Nanobody variants against a DNA repair methyltransferase

The target is methylated-DNA--protein-cysteine methyltransferase from Niabella, a member of a family that repairs alkylated guanine in DNA. The binding site spans a loop near the N-terminus, neighbouring helices and the C-terminal tail.

Target sequence: MTQYVYKEITSPTGPLRLITDGKHLIGVLWKPFDDAEGLIQDAAHPVLVRTEEQLAAYFAGKRQQFELPLKFIGTDFQKRVWELLLDIPFGQTISYGEMAKRVGDIKTVRAVGGALNKNPIPIIVPCHRVVGSDGKMVGFGGGVANKIYLLDLENPKQQLALW

Starting nanobody: QLQLVESGGGLVQAGGSMRLSCAASRNIIDYLVGWHRQAPGKQRELVAKIRYEYPVYADSVKGRFTISRDNTKNTVYLQMNSLKVEDTAVYYCAALDLDEIESYWGQGTQVTVSS

The two are predicted to dock like this:
Amino acid sequence: MTQYVYKEITSPTGPLRLITDGKHLIGVLWKPFDDAEGLIQDAAHPVLVRTEEQLAAYFAGKRQQFELPLKFIGTDFQKRVWELLLDIPFGQTISYGEMAKRVGDIKTVRAVGGALNKNPIPIIVPCHRVVGSDGKMVGFGGGVANKIYLLDLENPKQQLALW
Amino acid sequence: QLQLVESGGGLVQAGGSMRLSCAASRNIIDYLVGWHRQAPGKQRELVAKIRYEYPVYADSVKGRFTISRDNTKNTVYLQMNSLKVEDTAVYYCAALDLDEIESYWGQGTQVTVSS
């Protein structure tokens, strides 16, 4: 039986719950947290401490890339989408249509949106870097405010003219 | 609706220090708040921004400027140390309501750094 371990941290996107299976980071969750039976809190777990350190550096503008052991739990299609997200560089965005092309079939754009909404490791697996062609901020589990915050953090000279 | 009023600007010698203040007309605790500046003939640029207790700085000011806030006074500060002639600009306070995707700007305060 895989034992899941968690730690909760503060962040400029609100509180986050970090989850590991002991060897890999498997989850990053925004509040409200579900009370999940079988999770054990361990604030000192090495995977979670390293994740917290890298997130802190990322939010401070000192880190642009993560070096963490990730494991995706999901369908083959979902994993394909999440793996392709890792190819989107810091400070860049692509459209949902472009993501569907990278998956190999432009007709999958709706299914791509669904997979992005189910991203188990947001921020680190950068679903926030996929945006509507008209700039619409949809399909983000952390909410529109946090998506905009992350995009502004990564590229303050954005064409959106937010400020 | 939301009004921002900067104060604290003026003339200072290179190497000196200055503190800017930005008073908000209402609570901005959940806003992304920051300082931008515009030097003559240049585009407006971000200097520093802060959400909750998490600041971010432009490379040109790291280690010299500190952004902070006092939520009980609805006020945002920019402490500027080791000032250079290149820091001469009009400094603007700005607040971004991330939920409504709406920004608010002050009228600006002049900072002039003399050699």
């Amino acid at each position: 039986m895989t034992q899941y371990v968690y730690k909760e941290i503060t962040s400029p996107t609100g509180p986050l719950r970090l989850i590991t299976d002991g060897k890999h980071l498997i989850g990053v969750l925004w509040k409200p947290f579900d009370d999940a039976e079988g999770l054990i809190q361990d604030a000192a777990h090495p995977v979670l401490v390293r994740t917290e350190e890298q997130l802190a550096a990322y939010f401070a503008g000192k880190r642009q890339q993560f070096e963490l052991p990730l494991k995706f739990i999901g369908t083959d299609f979902q994993k394909r989408v999440w793996e392709l997200l890792l190819d989107i560089p810091f400070g860049q965005t692509i459209s949902y249509g472009e993501m569907a092309k990278r998956v190999g079939d432009i007709k999958t754009v709706r299914a791509v949106g669904g997979a992005l909404n189910k991203n188990p490791i947001p921020i680190i697996v950068p679903c926030h870097r996929v945006v509507g062609s008209d700039g619409k901020m949809v399909g983000f589990g952390g909410g529109v405010a946090n998506k905009i915050y992350l995009l502004d953090l990564e590229n303050p000279k954005q064409q959106l003219a937010l400020w | 609706q939301l009004q921002l009023v900067e104060s604290g600007g003026g003339l200072v010698q290179a190497g000196g220090s200055m503190r800017l203040s930005c008073a908000a007309s209402r609570n901005i605790i959940d806003y992304l708040v920051g300082w931008h500046r515009q030097a003559p003939g240049k585009q407006r640029e971000l200097v520093a921004k802060i959400r909750y207790e998490y600041p971010v700085y432009a490379d040109s000011v790291k280690g010299r400027f500190t952004i902070s806030r006092d939520n009980t006074k609805n006020t945002v500060y920019l402490q500027m140390n080791s000032l250079k002639v290149e820091d001469t600009a009009v400094y603007y306070c700005a607040a971004l309501d991330l939920d409504e995707i709406e920004s608010y700007w002050g009228q600006g305060t002049q900072v002039t750094v003399s050699s």

Every structure and binding outcome here is predicted by computation, and none is measured. Numbering runs sequentially along each chain, without an antibody scheme, and residues belong to the binder unless marked as the target's. Each round mutates the parent, the best design so far.

Round 1. Q: What do Y54R, A94V and I101T do together? A: The variant is a far poorer predicted binder. In the parent, Y54 of CDR2 hydrogen-bonds to target T10 and S11, while A94 and I101 of CDR3 touch target W163 and I148, respectively. The variant cannot be placed reliably, so its contacts are unknown.

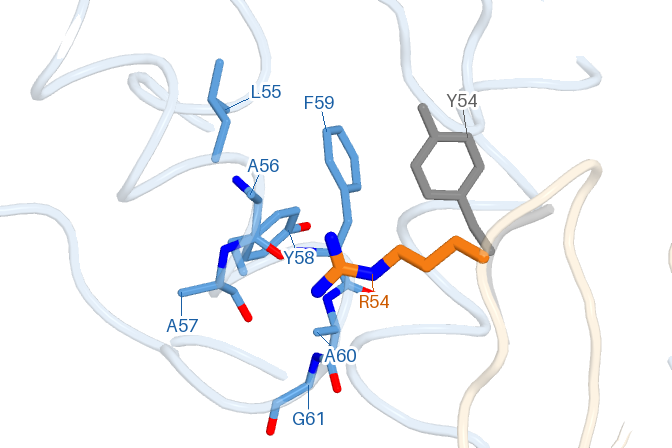
Y54R is overlaid on the parent's pose near target A56, F59 and A60, with the old side chain gray, the new one orange and target residues blue. These views use one predicted model apiece and draw its polar contacts as dashes; the text counts only contacts that most of the models share.

Round 2. Q: How do Y54F, I101Y and S103I fare? A: They come out behind in the prediction, with no dependable binding geometry. F54 lacks tyrosine's hydrogen-bonding hydroxyl, Y101 adds bulk where isoleucine meets target I148, and I103 replaces a serine grazing the target's tail. Their effects cannot be separated.

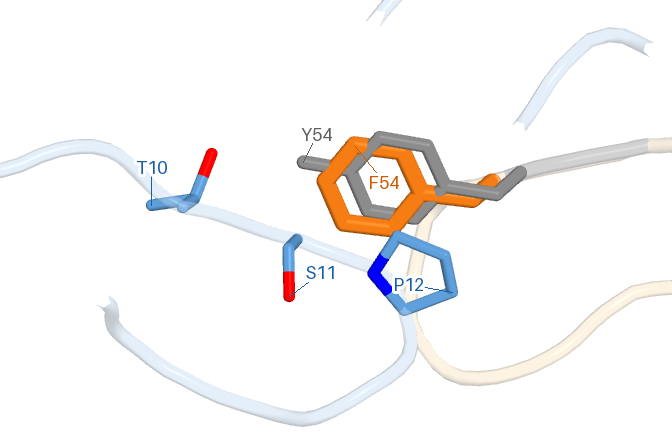
Y54F is shown beside target T10, S11 and P12.

Round 3. Q: What follows from D30G, Y31D and R51Y? A: This design is expected to be a much weaker binder, and its placement is uncertain. The parent's D30 and Y31, in CDR1, make no lasting contact. R51, in CDR2, hydrogen-bonds to target N146 and the P12 backbone and lies against target Y149, so its loss is the likeliest cause.

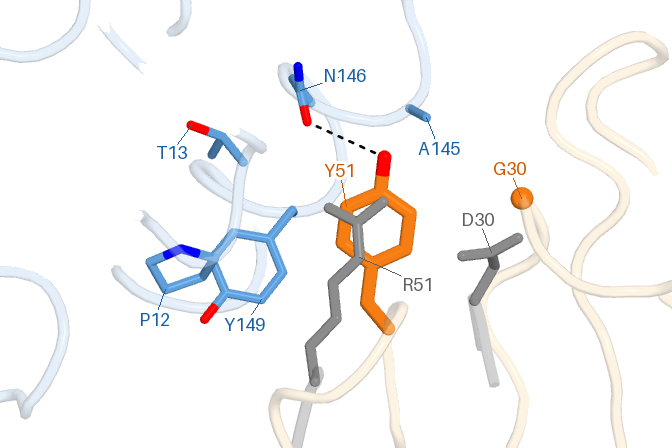
R51Y and D30G appear with target P12, N146 and Y149.

Round 4. Q: What about K49V, Y54W and S103W? A: The combination falls far behind in the prediction. K49 of CDR2 forms a salt bridge with target D152 and a hydrogen bond to its backbone. Valine's side chain can do neither, a plausible cost, though no trustworthy model of the complex emerges.

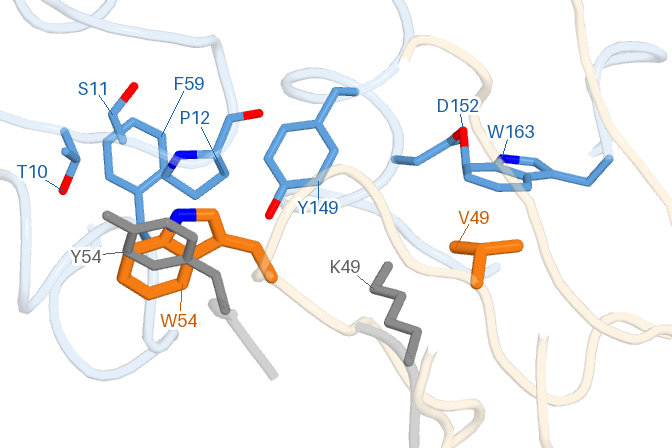
Y54W and K49V are drawn with target P12, F59, D152 and W163.

Round 5. Q: Where do K49W, D99I and I101V leave the design? A: It is a much poorer predicted binder, with no settled orientation. Tryptophan puts a bulky neutral ring in place of the charge paired with target D152. That may matter more than replacing D99, which only brushes target A145, or shortening I101.

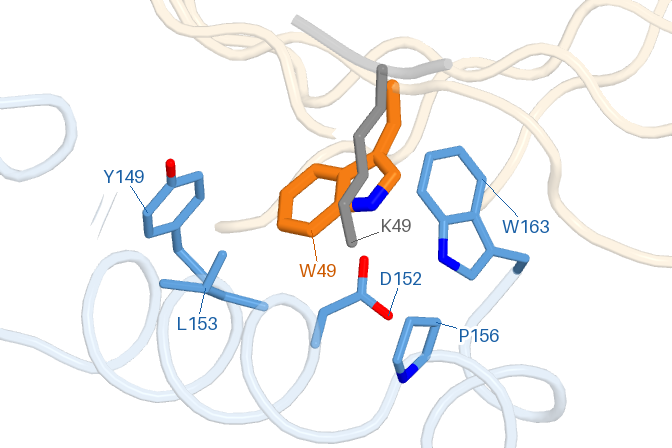
K49W is shown with target Y149, D152 and W163.

Round 6. Q: What happens with R51Y, Y52K and Y54F? A: Much weaker binding is expected. All three parent residues meet the target loop around P12, and the mutations remove hydrogen-bonding groups used by R51 and Y54. The new contacts cannot be modelled reliably.

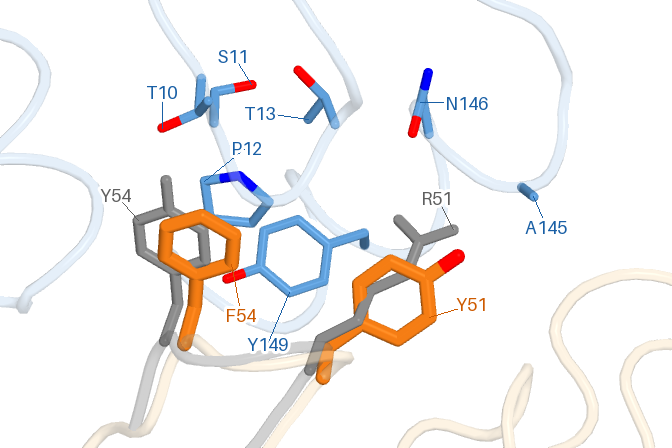
Y54F and R51Y appear with target T10, S11, P12 and N146.

Round 7. Q: How do Y52K and E100K compare with the parent? A: The pair comes out ahead in the prediction and is carried forward. K52 rests against target P12 as tyrosine does, and position 100 has no lasting contact either way. The contacts do not explain the gain, though added positive charge might contribute.

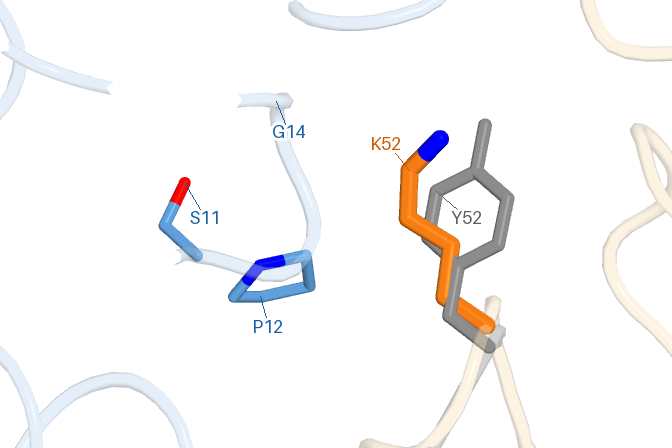
Y52K is drawn near target S11, P12 and G14.

Round 8. Q: What is the effect of R51H, A95F and L96I? A: They give a far poorer predicted binder. H51 touches target P12 and Y149 but loses arginine's hydrogen bonds, probably a major cost. F95 makes no lasting contact, and I96 still meets target L162 and W163. Elsewhere, L32 loses target Y149 and K49 loses target W163.

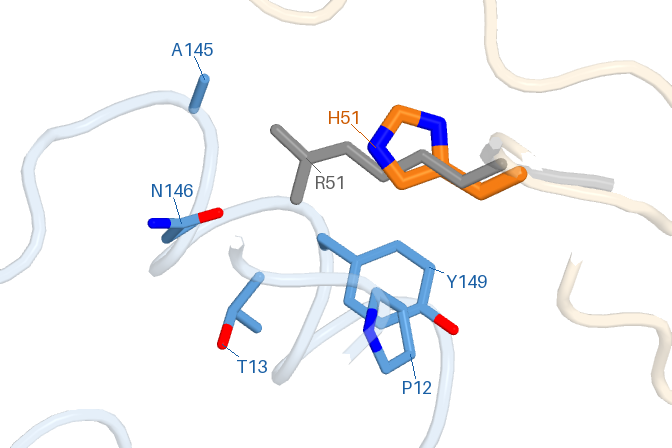
R51H is shown with target P12, N146 and Y149.

Round 9. Q: What comes of L32N and I101F? A: The variant is expected to bind much more weakly and has no reliable placement. L32 of CDR1 lies against target Y149 and W163, aromatic surfaces that polar asparagine may suit poorly. Phenylalanine could also disturb the fit that I101 has with target I148 and L162.

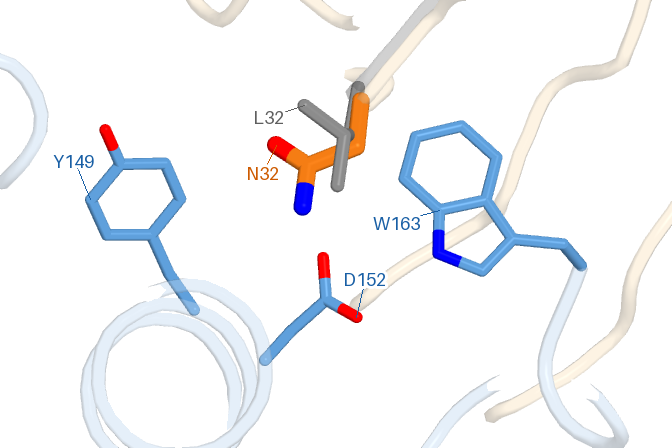
L32N appears with target Y149, D152 and W163.

Round 10. Q: How does the design respond to L32H, Y54A and L96F? A: It comes out far behind in the prediction. Alanine removes the ring lying on target S11 and P12, while rings replace two leucines touching target W163. Lost packing and crowding are both possible, but the new geometry is unresolved.

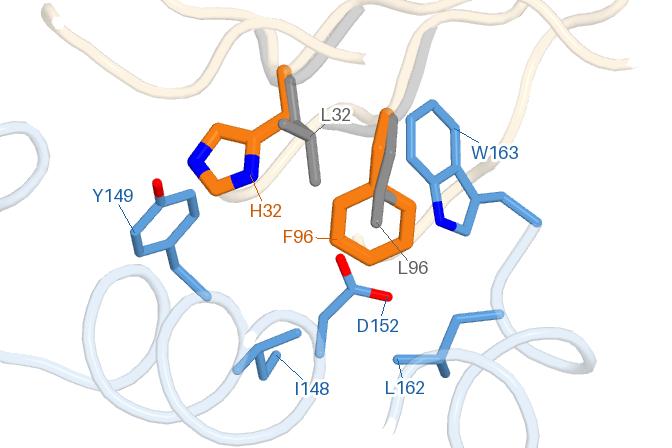
L32H and L96F are overlaid on the parent's pose near target Y149, L162 and W163.

Round 11. Q: What do K49N, L96F and D99A bring? A: The result is a much poorer predicted binder, without a dependable bound structure. Neutral asparagine cannot keep the salt bridge to target D152. That is a likely cost, although replacing L96 beside the target's tail or D99 near target A145 may add to it.

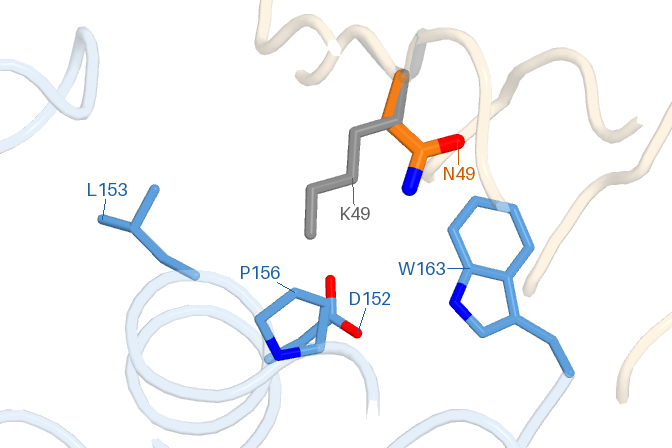
K49N is overlaid on the parent's pose beside target D152, L153 and W163.

Round 12. Q: How do R51K, V56A and L96I perform? A: A far weaker binder is expected. K51 keeps the hydrogen bond to the target's P12 backbone but loses the one to target N146, suggesting that charge alone cannot replace arginine's branched tip. Binder position 56 loses target L153. I96 keeps leucine's contacts, but I101 and S103 let go of target L162.

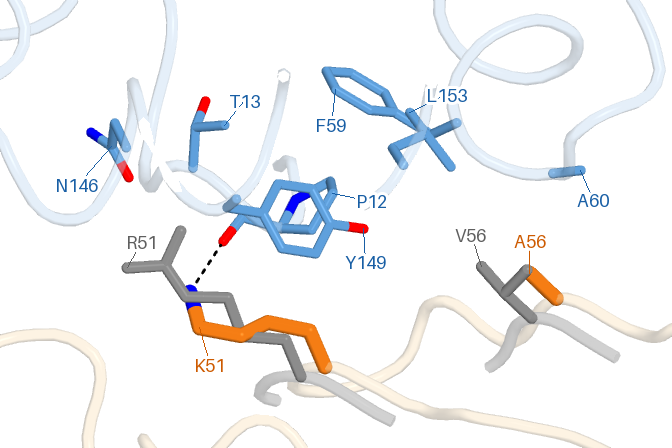
Binder mutations R51K and V56A appear with target P12, N146, Y149 and L153.

Round 13. Q: What about Y31D, Y54F and D99E? A: This is a better predicted binder and becomes the parent. F54 gives up tyrosine's hydrogen bonds yet lies against target T10, S11 and P12, so the hydroxyl seems dispensable. D31 makes no lasting contact, and E99 only grazes target A145. These contacts leave the gain unexplained.

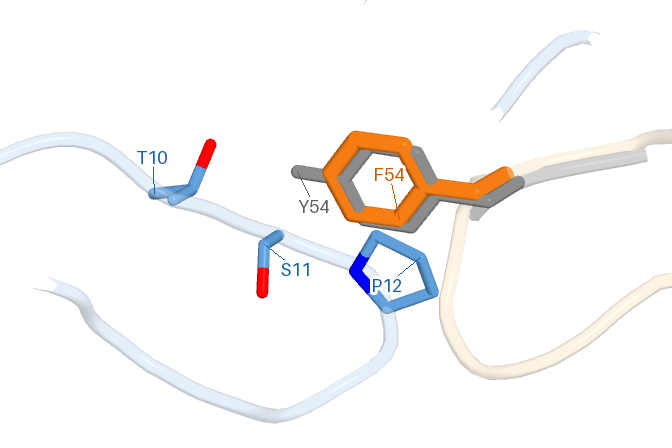
Y54F is drawn with target T10, S11 and P12.

Round 14. Q: What results from R51Y and K52F? A: The variant lands far behind in the prediction, with its position uncertain. Tyrosine probably cannot reproduce arginine's bridge between target P12 and N146, though replacing K52, which also touches target P12, may contribute.

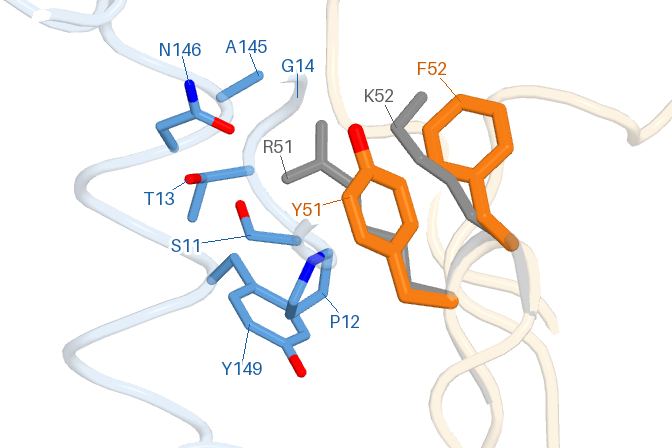
R51Y and K52F are overlaid on the parent's pose near target P12, N146 and Y149.

Round 15. Q: How do G34A, F54W and L96M fare? A: The design is expected to be a stronger binder, and all three mutations are kept. Tryptophan's larger ring retains the loop contacts and reaches target A56 and F59. A34 adds a methyl group against target W163, while M96 maintains contact with target L162 and W163. L32 gains target D152, and K49 loses target W163. Broader packing plausibly explains the joint gain.

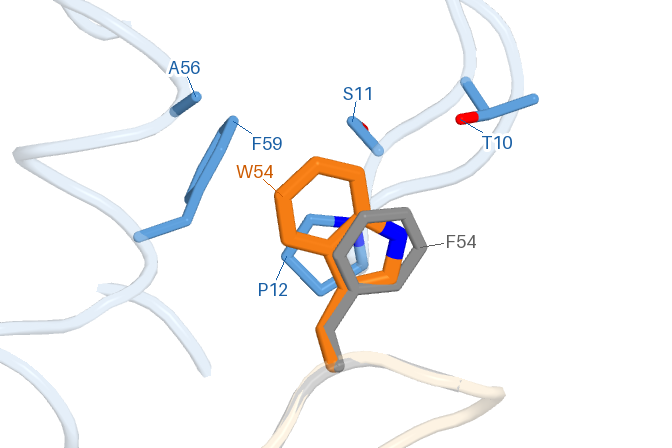
F54W is shown with target T10, S11, P12, A56 and F59.

Round 16. Q: What happens with R51Y, M96F and S103A? A: They make a far poorer predicted binder whose contacts cannot be assigned. Arginine's hydrogen-bonding tip is again removed, and a rigid ring replaces flexible methionine beside the target's tail. S103 only skims target W163, so its loss may matter less.

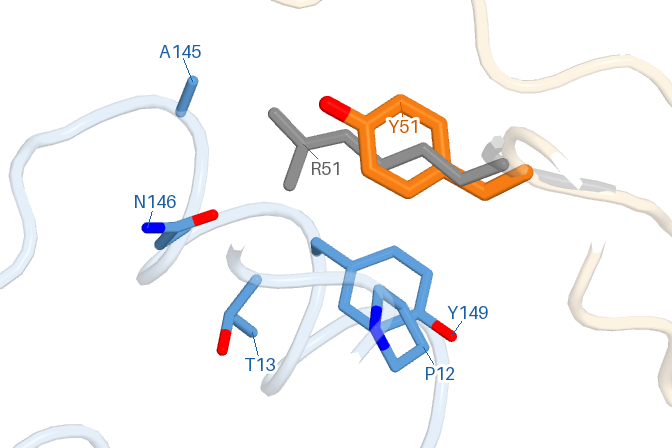
R51Y appears with target P12, N146 and Y149.

Round 17. Q: What follows from M96L, I101N and S103R? A: The variant comes out behind in the prediction. L96 keeps target W163 but loses target L162, and N101 sets a polar amide against hydrophobic target I148. R103 now lies on the target's tail, and W105 hydrogen-bonds to the target's W163 backbone. However, R51 and K52 lose packing against target P12, and W54 loses target A56. The losses seem to outweigh the gains.

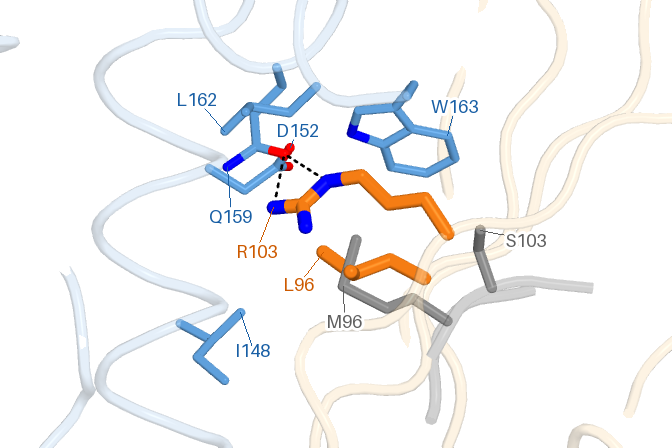
M96L and S103R are drawn with target I148, L162 and W163.

Round 18. Q: What do W54Y, M96F and S103G do? A: This design is expected to be a much weaker binder. Y54 regains hydrogen bonds to target T10 and S11 but no longer reaches target A56 or F59. F96 keeps the tail contacts, and G103 just brushes target L162. R51 also loses packing against target P12, and L98 against target Y149, so reduced packing may be responsible.

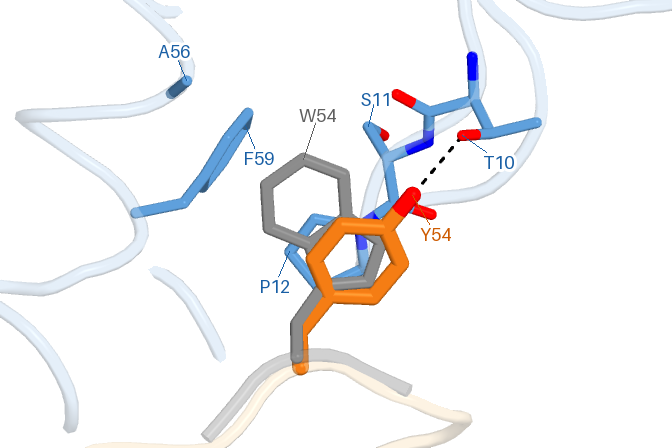
W54Y is shown with target T10, S11, P12, A56 and F59.

The best design comes from round 15 and is a far better predicted binder than the start. It carries Y31D, G34A, Y52K, Y54W, L96M, D99E and E100K.

Final sequence: QLQLVESGGGLVQAGGSMRLSCAASRNIIDDLVAWHRQAPGKQRELVAKIRKEWPVYADSVKGRFTISRDNTKNTVYLQMNSLKVEDTAVYYCAAMDLEKIESYWGQGTQVTVSS

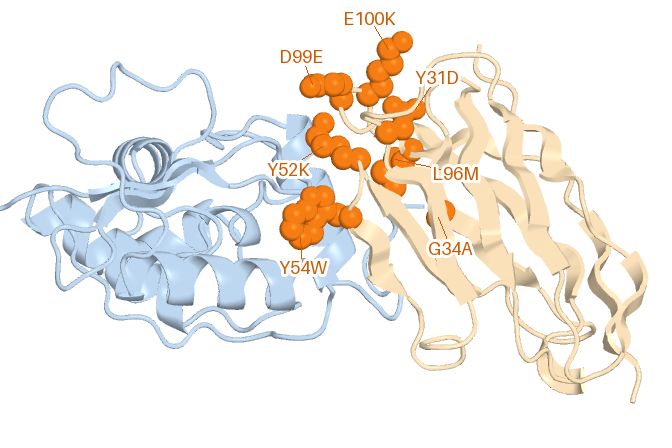
The final complex shows the target in pale blue, the binder in pale orange and side chains that differ from the start as orange spheres.

The predictions favor two polar anchors in CDR2: K49 paired with target D152, and R51 linking the target's P12 backbone to its N146. Position 54 suits an aromatic ring on the target's T10–P12 loop, with tryptophan also reaching target A56 and F59. They also favor close packing around target W163 from L32, H36, M96, W105 and the small A34 and A94, with aliphatic L98 and I101 against target I148.

The predictions argue against replacing K49 or R51, putting polar residues at 32 or 101, removing the ring at 54, or placing phenylalanine at 96. Every round combines mutations, so these preferences are inferences, and a mutation in a losing combination can still belong in a better design, as Y52K and Y54W do.